Student: The target is a bacterial enamine/imine deaminase: MSRRTVNASNAAAVGPYSHATWAGDLLFCSGQTPLDPSNGKLVDGNVADQTRQCFDNLFQVLEAAGLEPDDVVSVNVYLTDMDDFAQMNEIYATRFSSPYPARTTIGCASLPLGARIEIGLTAKRHS

The starting binder is a nanobody, numbered sequentially rather than by an antibody scheme: DVQLVESGGGLVQPGGSLRLSCAASESIFRGKNMAWYRQGPGEQRELVAVITGGGLTDYADSVKGRFTISRDNAKNMVYLLMSNLRPEDTAVYYCNRDYGRPWGQGTQVTVSS

This is the structural model for those sequences.
Amino acid sequence: MSRRTVNASNAAAVGPYSHATWAGDLLFCSGQTPLDPSNGKLVDGNVADQTRQCFDNLFQVLEAAGLEPDDVVSVNVYLTDMDDFAQMNEIYATRFSSPYPARTTIGCASLPLGARIEIGLTAKRHS
Amino acid sequence: DVQLVESGGGLVQPGGSLRLSCAASESIFRGKNMAWYRQGPGEQRELVAVITGGGLTDYADSVKGRFTISRDNAKNMVYLLMSNLRPEDTAVYYCNRDYGRPWGQGTQVTVSS
């Protein structure tokens, strides 16, 4: 059986991966860099701007799957500089309401295209 | 009954102002982040502004400096003050909690010369 995939219609072409895949009721979303889908480049700006774009990209994938942010159960946040945590977290707090999904935030050496942040998530279909 | 009622839309000239209102049931509103969205003809619904239960706000780049979201927790109301309106702001405006279903009817804003 082939893999059930989801790809947002307005997203830039991806490499050898899908924007998300289903496993039963769970949707596993690929990490999103703050790539602007209109021009294929990382957004200019600070980590807050990049965090907004990461969530915009992820939420388009959720919408393509028929889901919404309230369906998110787990989030992974990857930063190249942990000093950016407070700015990231300020934007993050506006993208989910309580009760919040589980979250892991880590520092990493680098991200694709020189991004300062990448975010991935897992969601669950209501049924 | 769960209810969202948007109001305050209308026809306005470029550069004008409107104040949108959203009445929400307590079950939708209490303790939740509330947001305004908009959807133009043939477009996806996009996030315009969000306000957390604690009053933290964030805005889409296209409206920063022109729009202000606010909430009245005692009345379960959310507002969007829109200033310096442009033709590209023309859309149906919806209010909801971030994760909400169903959507209300929305309120039409039309900006034309």

How does it sit?

Tutor: The structures and outcomes here are all predictions, so experiments might disagree. The binder's CDR2 residues V50, T52, L56 and D58 gather around target T94, and D58 also forms salt bridges with target R52 and R95. In CDR1, N33 meets the target loop at F96 and S97. In CDR3, Y99 rests on target P69 and R101 on target E68. Framework residues D61 and K64 lie near like charges, target D49 and R52 respectively.

Student: The first step is N33V. Binder N33 hydrogen-bonds to the backbone of target F96, rests on S97 and bonds to it through its own backbone. Does the variant hold on any differently?

Tutor: Not really; the predicted hold is about the same, so the starting design remains the parent. Valine keeps the backbone bond to S97 and packs against target T94 and F96, perhaps making up for the lost side-chain bond.

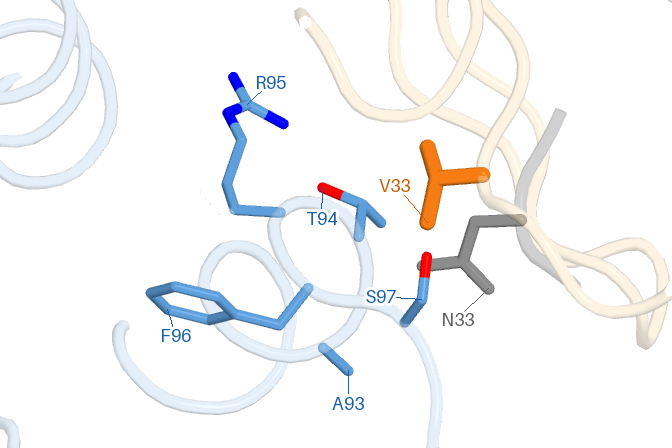
N33V beside target T94, F96 and S97, with the old side chain gray, the new one orange and target residues blue. Only one of the repeated predictions is pictured each time, with dashes for its possible hydrogen bonds; only those that persist from model to model count as bonds in the text.

Student: Binder T52 leans on target T94. How does binding shift with T52R?

Tutor: It shifts far downward in the prediction, and no reliable pose emerges. The site may lack room for arginine's long, charged side chain.

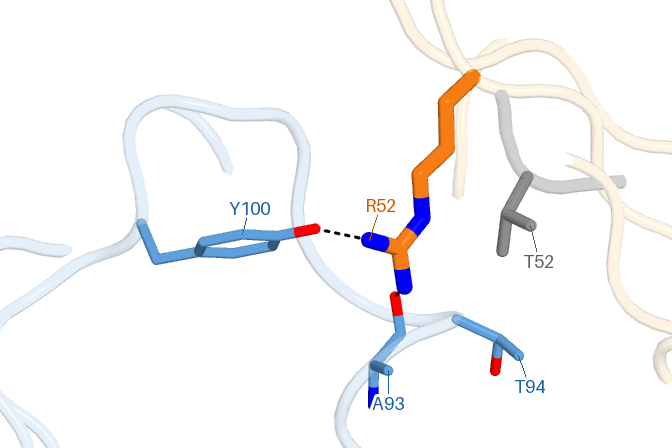
T52R with target A93, T94 and Y100.

Student: Binder L56 also touches target T94. Is L56D affinity-enhancing, reducing or neutral?

Tutor: Affinity-reducing, as modelled. The binder's placement becomes uncertain, but a plausible reason is that a short, charged group cannot replace leucine's nonpolar contact.

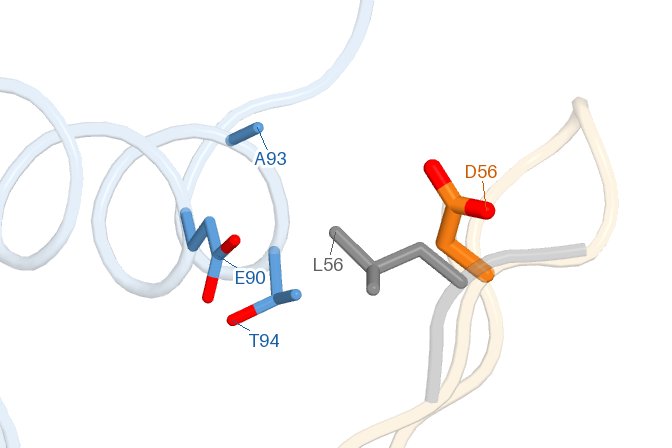
L56D with target E90, A93 and T94.

Student: Binder D58 pairs with target R52 and R95 and lies against T94. After D58T, does the binder attach better?

Tutor: No, it is predicted to attach far less well, with no trustworthy pose. Threonine has no negative charge to offer those arginines, which probably costs an anchor.

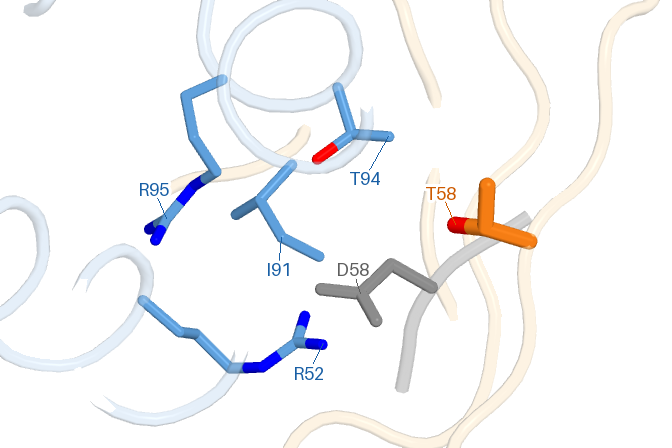
D58T with target R52, T94 and R95.

Student: Back to binder N33, which bonds to target F96 and S97. Would swapping the parent for N33Q be an improvement?

Tutor: No, a large predicted setback, and the binder finds no convincing position. Glutamine keeps the amide but adds a methylene, so it may be too long to sit against this loop.

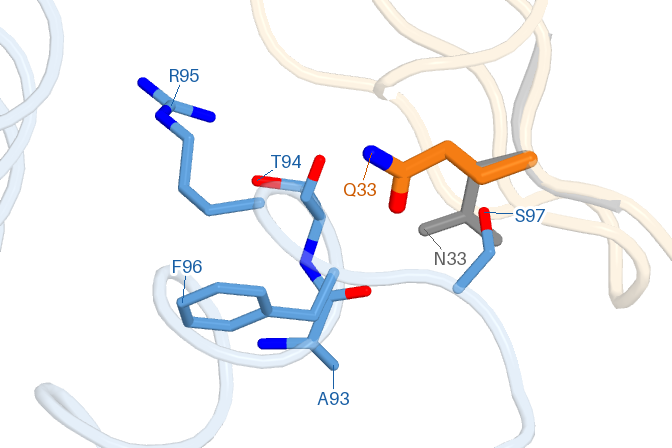
N33Q laid onto the earlier design's pose, with target T94, F96 and S97.

Student: Binder G53, in CDR2, has no lasting contact with the target. Does G53S change the hold?

Tutor: Yes, it is predicted to hold on better, and G53S joins the parent. Serine makes no consistent contact either, so the contacts don't explain it. Replacing flexible glycine may steady the loop.

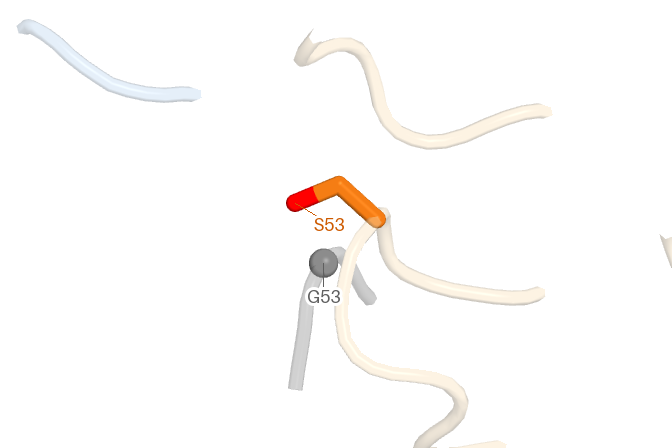
G53S, with no target residue close enough to draw.

Student: In CDR3, binder D98 hydrogen-bonds to target S97 and lies near target D70. Which way does binding move with D98L?

Tutor: Far upward, by prediction, so D98L is carried forward too. Leucine packs against target R95, whose side chain has a nonpolar stretch. Adding that contact and removing the repulsion from D70 probably outweigh the lost bond to S97. A hydrogen bond between binder Q44 and target S9 also disappears.

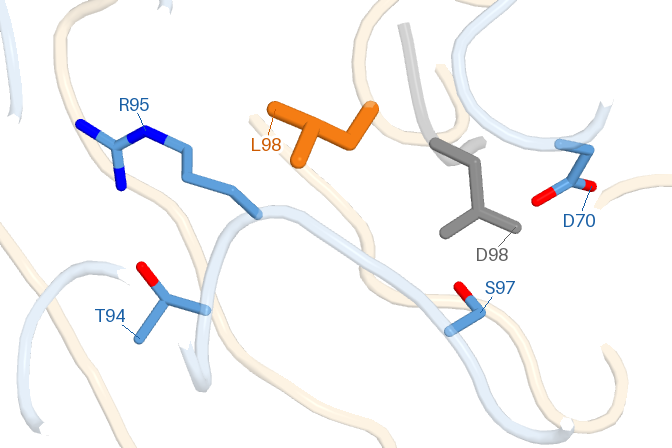
D98L with target D70, R95 and S97.

Student: In this parent, binder N33 bonds to the backbone of target T94 and F96, and through its own backbone to S97. How would you categorise N33V now?

Tutor: Affinity-enhancing in the prediction, making the parent N33V+G53S+D98L. Valine packs on target F96 and S97 and keeps the backbone bond. Binder L98 gains contact with target P69, and Y99 with target E63, while binder R101 loses a backbone bond to target E68. The same mutation is neutral in the starting design, so its value seems to depend on G53S, D98L or both.

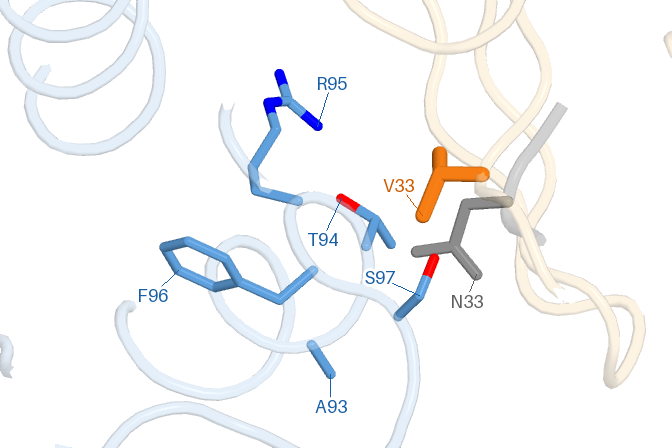
N33V in the G53S+D98L parent, with target T94, F96 and S97.

Student: Binder T52 still rests on target T94. Does T52L attach better?

Tutor: No, far less well, according to the prediction. Leucine still touches T94, but binder Y99 loses target E63. Since arginine also fares badly here, the likely problem is bulk, which could nudge the whole binder out of place.

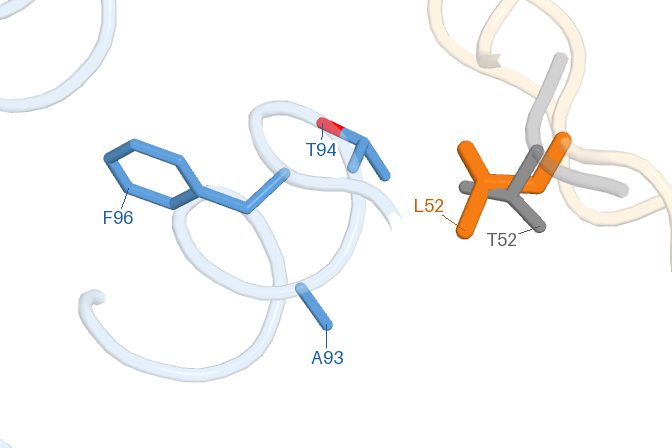
T52L with target A93, T94 and F96.

Student: Binder V33 packs on target F96 and S97, with a backbone bond to S97. Would V33P improve on the parent?

Tutor: No, it is a predicted setback. Proline keeps the packing, but the bond to S97 goes, probably because proline has no backbone NH to donate. Binder L98 loses target P69, and Y99 trades its contact with target E63 for a hydrogen bond to target D56.

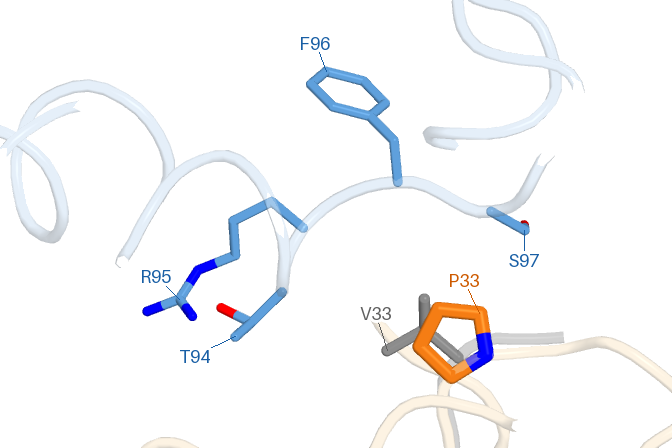
V33P with target F96 and S97.

Student: Binder L56 now rests on target A93. Does L56Y hold on any differently?

Tutor: Yes, the modelled hold weakens. Tyrosine finds no stable contact, and binder Y99 loses target E63. Taken with the aspartate result, this suggests the spot suits a medium-sized aliphatic side chain.

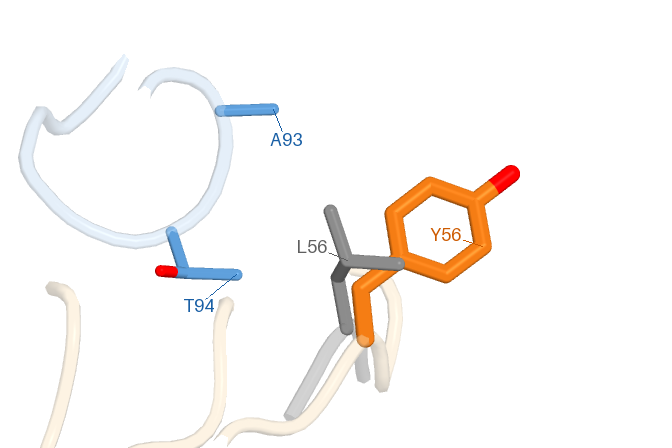
L56Y with target A93 and T94.

Student: Binder V50 only grazes target T94 and R95. Does binding shift with V50T?

Tutor: It shifts downward in the prediction. Threonine grazes the same residues, so the contacts offer no explanation. The shapes are similar, and a hydroxyl may simply be unwelcome where a methyl group was.

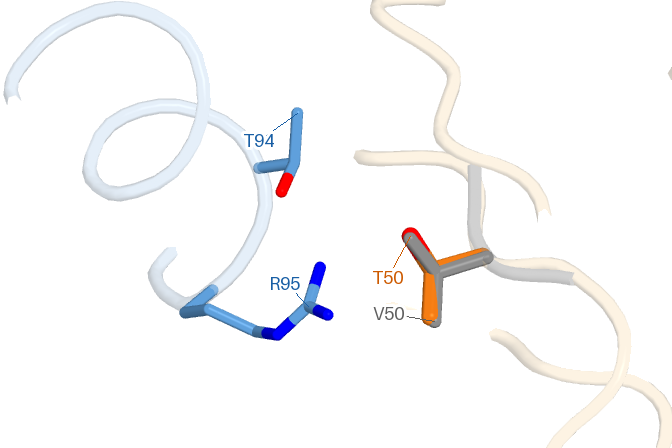
V50T with target T94 and R95.

Student: And V50H, replacing that same lightly touching valine: enhancing, reducing or neutral?

Tutor: Strongly affinity-reducing, as computed. Histidine packs on target T94 and R95 and hydrogen-bonds to R95 and the T94 backbone, while binder S53 gains a bond to target S97. But binder V33 loses its backbone bond to S97, and L98 loses R95. The ring seems to win its contacts by displacing more useful ones. Both replacements point toward a small, nonpolar residue here.

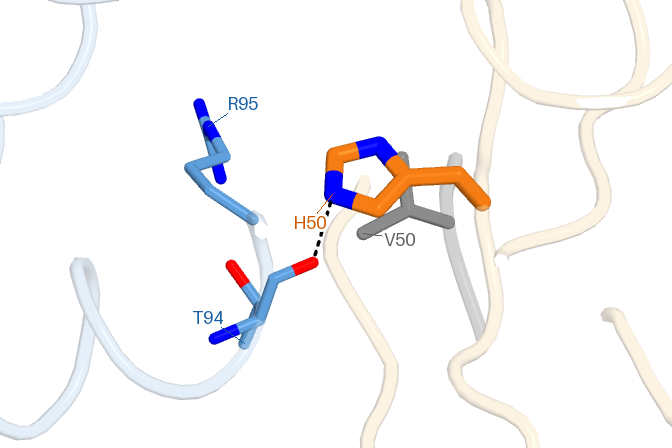
V50H with target T94 and R95.

Student: Binder S53 has no regular partner on the target. Does S53A attach better?

Tutor: No, about as before in the prediction, so serine stays. Alanine makes no lasting contact either. The hydroxyl appears dispensable, which fits the idea that the earlier gain comes from replacing glycine.

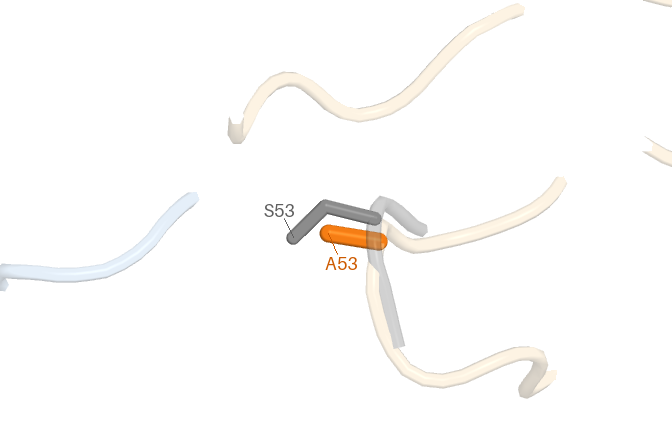
S53A, with no target residue near enough to show.

Student: Binder Y99 lies against target F59, E63 and P69. Would Y99D be an improvement?

Tutor: No, a large setback is predicted. Aspartate still touches F59 and P69, but it brings a negative charge close to E63, and binder L98 loses P69. Repulsion and the loss of the ring's broad surface probably both contribute.

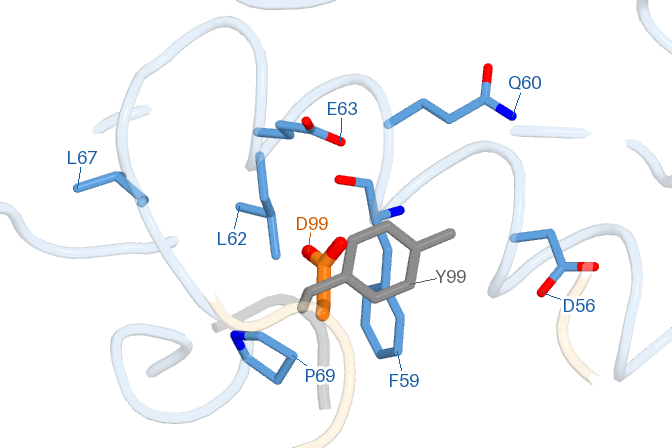
Y99D with target F59, E63 and P69.

Student: Binder D58 packs on target R52 and T94 and forms salt bridges with R52 and R95. Does D58E alter the hold?

Tutor: Yes, it is predicted to hold far less well. Glutamate keeps the salt bridges and packing and also reaches target I91, yet binder Y99 loses target E63. Threonine removes the charge and glutamate extends it, so this position seems to need both aspartate's charge and its length.

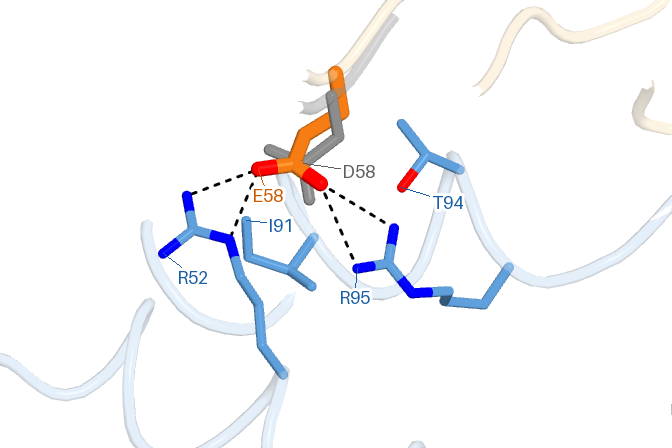
D58E with target R52, I91, T94 and R95.

Student: Which design is best overall?

Tutor: N33V+G53S+D98L, which has a confidently modelled interface and is predicted to bind far better than the start: DVQLVESGGGLVQPGGSLRLSCAASESIFRGKVMAWYRQGPGEQRELVAVITSGGLTDYADSVKGRFTISRDNAKNMVYLLMSNLRPEDTAVYYCNRLYGRPWGQGTQVTVSS

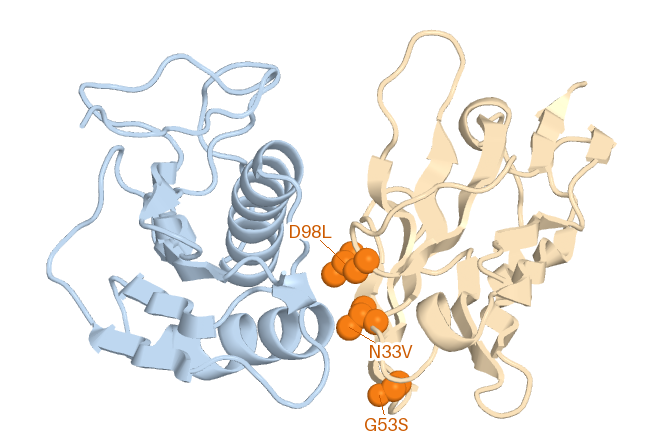
The final complex, with the target pale blue, the binder pale orange and side chains that differ from the start as orange spheres.

Student: What does this target want from a binder?

Tutor: The predictions favor a short acidic side chain, binder D58, between target R52 and R95. Around target A93 and T94, they favor compact V50 and T52 and aliphatic L56. Against target F96 and S97, they favor a small residue that keeps the backbone bond, with V33 preferred once G53S and D98L are present. Binder position 53 does best with a small residue other than glycine.

In CDR3, they favor nonpolar L98 against target P69 and R95, and aromatic Y99 across target F59, E63 and P69. Binder K32, R97 and R101 form salt bridges with target D70, E68 and E63 respectively, though no step tests them.

The predictions disfavor negative charge near that acidic patch, extra bulk at binder positions 50 and 52, polar replacements at 50, aspartate or tyrosine at 56, glutamine or proline at 33, and a longer or uncharged side chain at 58. Added contacts are a poor guide when they come at the expense of existing ones.